User: The target is a DUF551 domain-containing protein from the Patescibacteria group.

Target sequence: MIVPKINDWVAYRDRSDGPGKVVAVDKKKEMFTADFLTEPDYENPSVGSPERSGWLSFSEIEYIISEPKKIAELEKEYSNST

Starting nanobody, numbered sequentially: EVQLVESGGGLVQAGGSLRLSCAASGFTSSGSKMTWYRQAPGKEREWVAAIIAGVFERYADSVKGRFTISRDNSKNTVYLQMNSLKPEDTAVYYCNVGIRVEKGVFEHYWGQGTQVTVSS

Structure prediction before any mutation:
């Protein structure tokens, strides 16, 4: 089972819209929250920030993005979105 | 002016391979989301694969393990490598780019499409 850390970038099974940057972890409940790089909802176009999730299970994490160059590009996109 | 030109479609036998290209011009954002869709006759357009920030790839379940999306940042081109093709993959394939034009505002652009036909 993959256990995320705060600031990890995770690929999550049900989120086809982008990876999530982990913002909180509850190891006892095996759950986390993350900010997902998503396109804004067309019904709410003024929202350009990453989308903060509710609590998500560790069991649906596909993988943690570990390549430094990929992380750097994701951090750049995250900074531009906030 | 943003332009997307798909190429690489054609006729191929089941089990074969094709490589589609989507050449993009008229924008300079490296953070764009580029997506492949497909549409078979009489069916709704279906999401196939996406690449986000040039580095994060996602696939529809129906194509996982067979298709690979990639981006060549030096050419501003996205590729879709399609292996182990099935007759069910027959469709017009479209690329789409979402470009951030202002804070919280995205514009989407579509290519003309490229036909892929897989014979049994």
């Amino acid at each position: 089972m993959i256990v995320p850390k705060i600031n990890d970038w995770v690929a999550y099974r049900d989120r086809s819209d982008g990876p999530g940057k982990v913002v909180a972890v509850d190891k006892k409940k095996e759950m986390f929250t993350a900010d997902f790089l998503t396109e804004p909802d067309y019904e709410n176009p003024s929202v350009g920030s990453p989308e903060r999730s509710g609590w998500l299970s560790f069991s649906e994490i596909e993988y943690i993005i570990s390549e430094p160059k990929k992380i750097a590009e994701l951090e750049k996109e995250y900074s531009n979105s906030t | 002016e943003v332009q997307l030109v798909e190429s690489g479609g054609g006729l191929v036998q089941a089990g074969g391979s094709l490589r589609l290209s989507c050449a993009a011009s008229g924008f300079t954002s490296s953070g764009s989301k580029m997506t492949w869709y497909r549409q078979a006759p009489g069916k709704e357009r279906e999401w196939v694969a996406a690449i986000i920030a040039g580095v994060f790839e996602r696939y529809a379940d129906s194509v996982k393990g067979r298709f690979t999306i990639s981006r060549d940042n030096s050419k501003n081109t996205v590729y879709l490598q399609m292996n182990s093709l099935k007759p069910e993959d027959t469709a017009v394939y479209y690329c789409n780019v979402g470009i951030r034009v202002e804070k919280g505002v995205f514009e989407h652009y579509w290519g003309q499409g490229t036909q892929v036909t897989v014979s049994s």

Advisor: The structures and effects described here are computed predictions, with no binding measurements behind them.

User: Summarise the binding consequence of G to R at position 31 with V to I at position 55.

Advisor: Reduced predicted binding, so the start remains the reference. Binder G31 in CDR1 grazes target E77, and V55 in CDR2 rests on the target's helical K70, E73 and L74. The variant has no reliable pose, and neither substitution can be singled out.

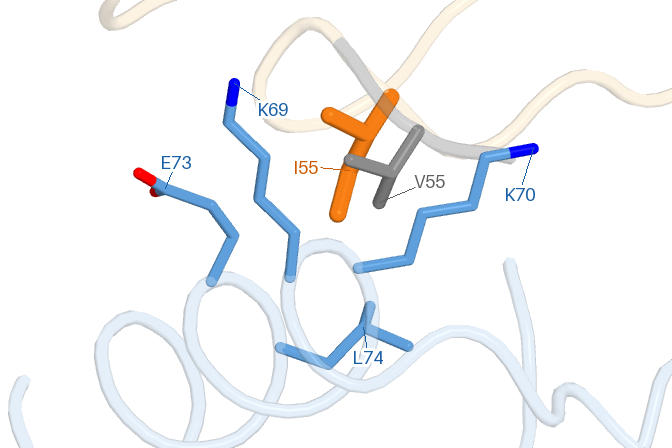
V to I at position 55 near target K70, E73 and L74, with the old side chain gray, the new orange and target residues blue. Each close-up shows one of several predicted models, with close polar atoms joined by dashes; the discussion ignores those that don't recur across predictions.

User: Does G to S at position 31 with G to A at position 104 weaken or strengthen binding?

Advisor: It strengthens predicted binding, and both carry forward. Binder S31 brushes target N80 as well as E77. In CDR3, a glancing contact with target S46, V47 and G48 becomes a backbone hydrogen bond to G48. Alanine may steady the loop, though either substitution could be responsible.

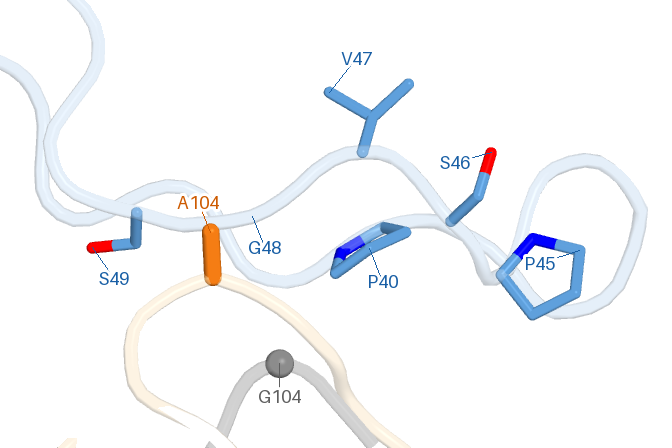
G to A at position 104, near target S46 through S49.

User: Relative to the reference, does F to L at position 56 make a tighter or looser binder?

Advisor: Looser, as modelled. Binder F56 in CDR2 lies against target A11, G18, P19 and I65, while leucine yields no dependable pose. This largely nonpolar patch may need a flat ring.

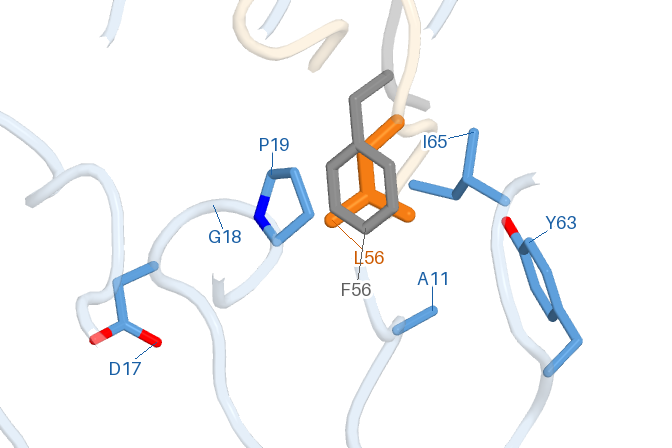
F to L at position 56, near target A11, G18, P19 and I65.

User: After G to A at position 98, does the binder attach better than before?

Advisor: No, it is predicted to attach about as before, so glycine stays. Neither residue at this CDR3 position makes a lasting target contact.

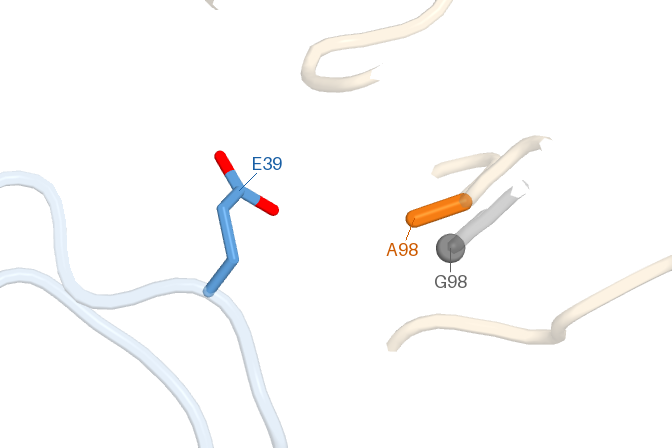
G to A at position 98, with target E39.

User: With V to P at position 55 and N to H at position 96, does the binder hold on any differently?

Advisor: Yes, its predicted hold is much weaker. Binder V55 sits on the target helix and N96 skims target Y42, but the variant finds no convincing pose. Proline might distort CDR2, although histidine could also be at fault.

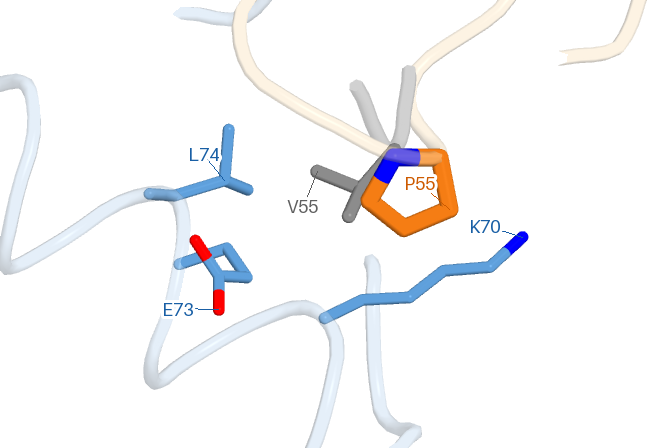
V to P at position 55, superimposed near target K70, E73 and L74.

User: What happens when the binder carries V to W at position 55?

Advisor: Predicted binding improves, making this the reference. Tryptophan keeps valine's packing on target K70 and L74, reaches I65 and hydrogen bonds to E73. Its broad ring and NH donor seem suited to this partly greasy, partly acidic surface. Binder K33 also gains a hydrogen bond to the backbone of target S16.

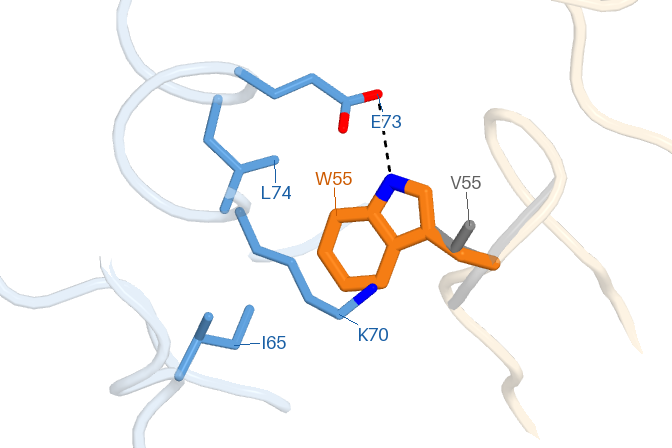
V to W at position 55, superimposed near target I65, K70, E73 and L74.

User: Summarise the effect of R to Q at position 58.

Advisor: Enhanced predicted binding, and glutamine is kept. This CDR2 residue loses its salt bridge to target E62 but still hydrogen bonds to the backbone of Y12 and R15, suggesting those bonds matter more than charge. Elsewhere, binder K33 and Y37 gain hydrogen bonds to target T38 and D41 respectively, and binder K64 no longer crowds the similarly charged target R13.

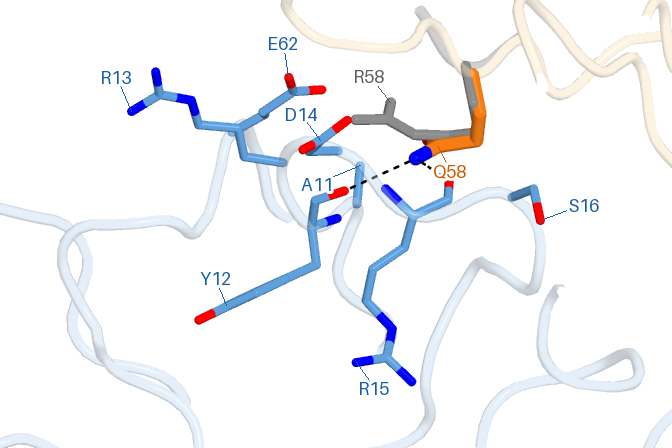
R to Q at position 58, near target Y12, R15, S16 and E62.

User: Does F to W at position 56 weaken or strengthen binding?

Advisor: It greatly weakens predicted binding. Tryptophan still touches target G18 and P19 but loses A11 and I65. The larger ring probably cannot settle where phenylalanine does.

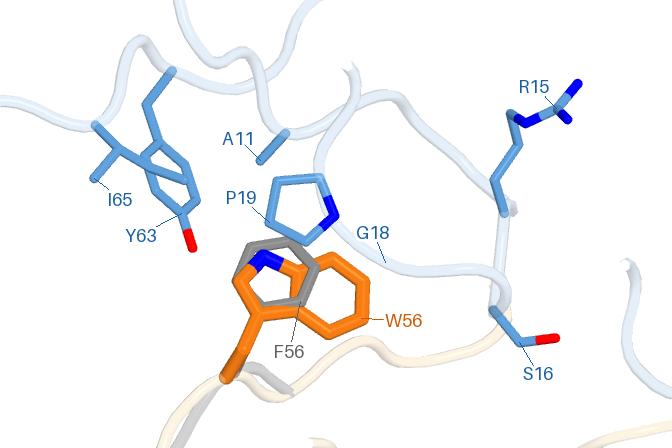
F to W at position 56, near target A11, G18, P19 and I65.

User: Is the variant with E to V at position 107 and H to Y at position 108 tighter or looser?

Advisor: Looser in the prediction. In CDR3, position 107 only grazes the target either way, while Y108 keeps histidine's hydrogen bonds to target E39 and S46 and adds packing on V47. Binder F106 loses target E39, but R100 gains N80 and S81, so the contacts offer no clear explanation.

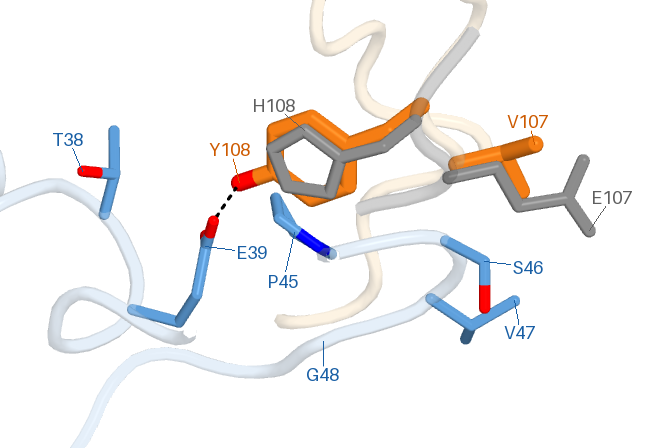
H to Y at position 108 and E to V at position 107, near target E39, P45, S46 and V47.

User: After F to I at position 56, does the binder attach better?

Advisor: No, it is expected to attach far less well. Phenylalanine's fit against target A11, G18, P19 and I65 gives way to an uncertain pose. As with leucine, hydrophobicity alone appears insufficient.

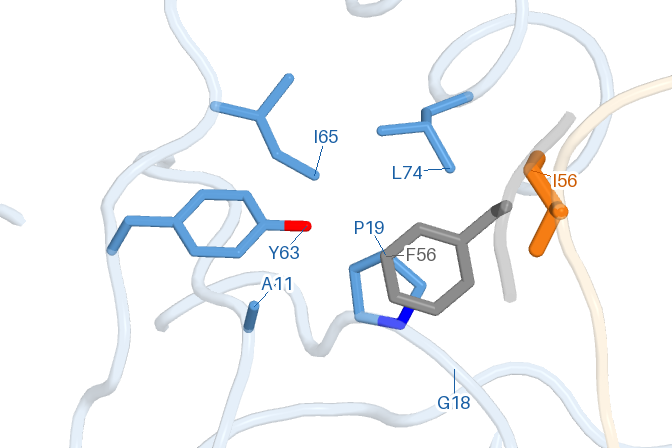
F to I at position 56, near target A11, G18, P19 and I65.

User: If we swap A to L at position 53, does the hold change?

Advisor: Yes, the modelled binder holds on better and becomes the reference. Alanine in CDR2 has no stable contact, whereas leucine reaches target E73 and E77, probably lying along their carbon stems. That apparently outweighs losses such as the hydrogen bond from binder Y37 to target D41.

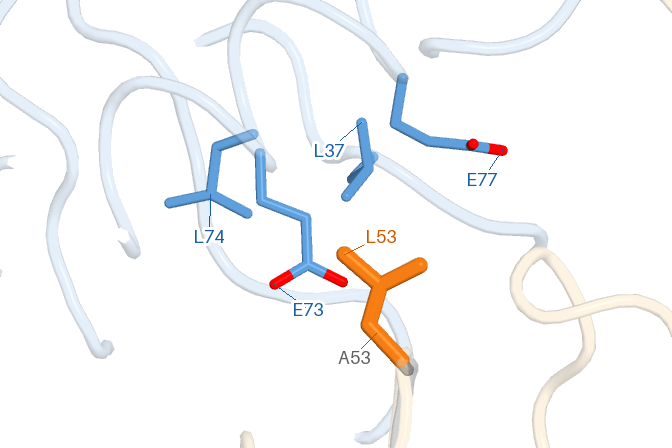
A to L at position 53, near target L37, E73, L74 and E77.

User: What happens with K to T at position 33?

Advisor: Predicted binding deteriorates. Binder K33 in CDR1 hydrogen bonds to target T38 and the backbone of S16 and E39. Threonine, presumably too short, keeps none of these, and binder I52 also loses target T38.

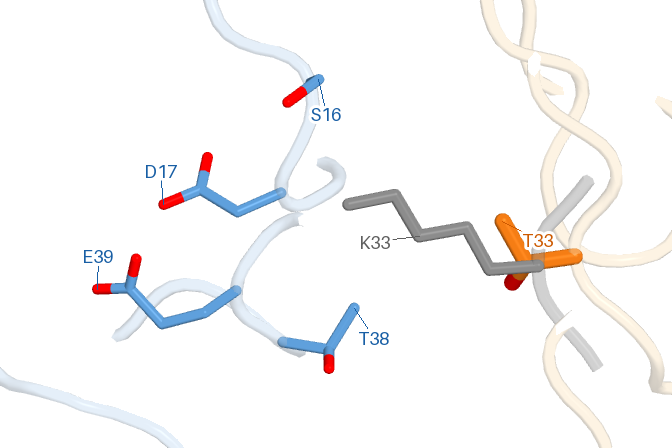
K to T at position 33, near target S16, T38 and E39.

User: Summarise the consequence of W to Y at position 55.

Advisor: Sharply reduced predicted binding. Tyrosine touches target K70 and E73 but gives up I65, L74 and the hydrogen bond. Binder F56 also leaves target A11 and G18, suggesting that CDR2 shifts as a whole.

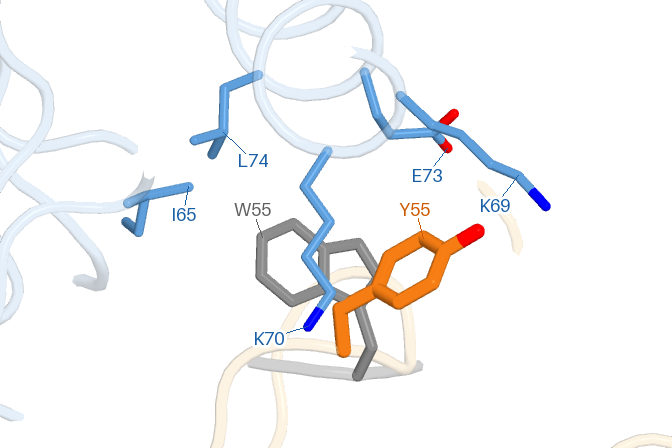
W to Y at position 55, near target I65, K70, E73 and L74.

User: Does Q to Y at position 58 with K to T at position 103 weaken or strengthen binding?

Advisor: It weakens computed binding considerably. Binder Y58 trades hydrogen bonds to the backbone of target Y12 and R15 for ones to S16 and G18, and binder W47 loses target D14 and R15. In CDR3, K103 spans target N80 to T82, while threonine reaches only S81. The pair's effects cannot be separated here.

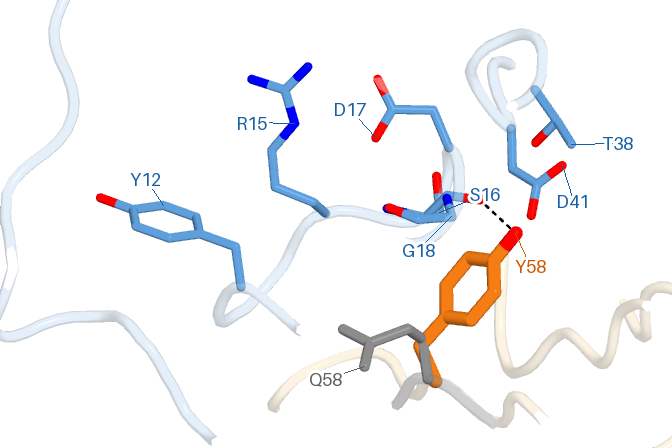
Q to Y at position 58, near target Y12 and R15 through G18.

User: Is the variant with K to G at position 103 tighter or looser?

Advisor: Neither; predicted affinity roughly matches the reference, which keeps lysine. Glycine drops the hydrogen bond to target T82 and only brushes N80 and S81, while binder A104 gains target S49. Lysine looks dispensable, which casts suspicion on Y58 in the previous variant.

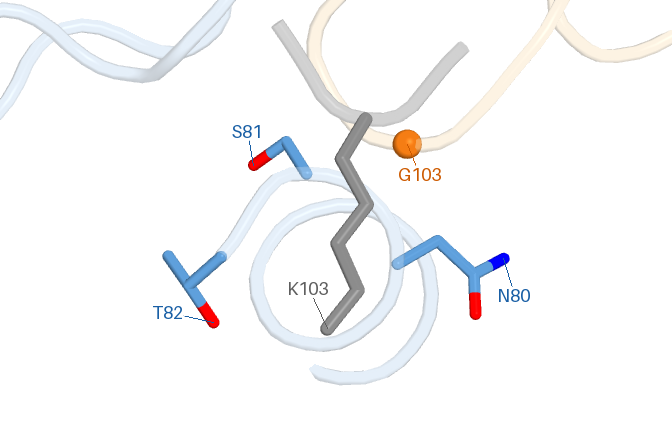
K to G at position 103, near target N80, S81 and T82.

User: After L to W at position 53, does the binder attach better?

Advisor: No, predicted attachment is much poorer. Tryptophan adds target P19, L37 and L74 to leucine's contacts, but binder K33 and I52 stop packing on target T38. Its bulk may push these neighbours out of place.

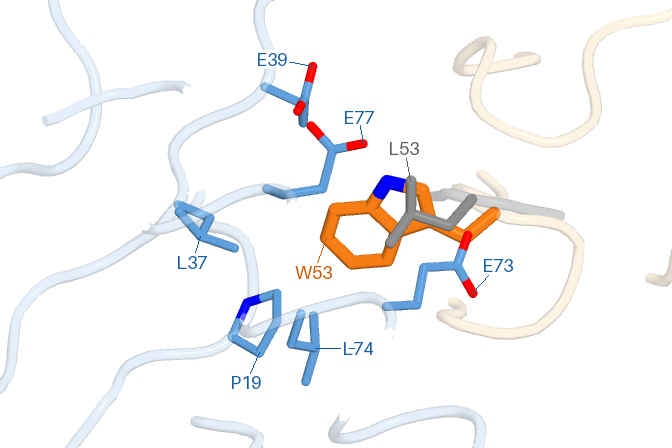
L to W at position 53, near target P19, L37, E73, L74 and E77.

User: Which design is best overall, and what does this target want?

Advisor: The best carries S31, L53, W55, Q58 and A104, with a confidently modelled interface and far better predicted binding than the start.

Its sequence: EVQLVESGGGLVQAGGSLRLSCAASGFTSSSSKMTWYRQAPGKEREWVAAIILGWFEQYADSVKGRFTISRDNSKNTVYLQMNSLKPEDTAVYYCNVGIRVEKAVFEHYWGQGTQVTVSS

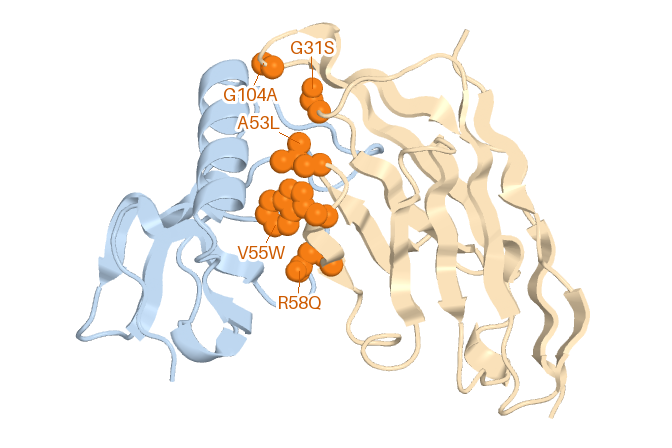
The final complex, with the target pale blue, the binder pale orange and substituted side chains as orange spheres.

The predictions favor a closely fitted CDR2: a medium hydrophobic side chain at 53 against target E73 and E77, tryptophan at 55 spanning I65 and the helix, and phenylalanine at 56 over A11, G18, P19 and I65. They also favor polar side chains that reach the target's backbone, namely glutamine at 58 for Y12 and R15, and lysine at 33 for S16 and E39. Binder S31 and A104 are supported only as a pair, while positions 98 and 103 tolerate the small residues tried.

Avoid tryptophan at 53, tyrosine at 55, leucine, isoleucine or tryptophan at 56, threonine at 33 and probably tyrosine at 58. In these predictions, a side chain that adds contacts can still cost binding when its neighbours lose theirs.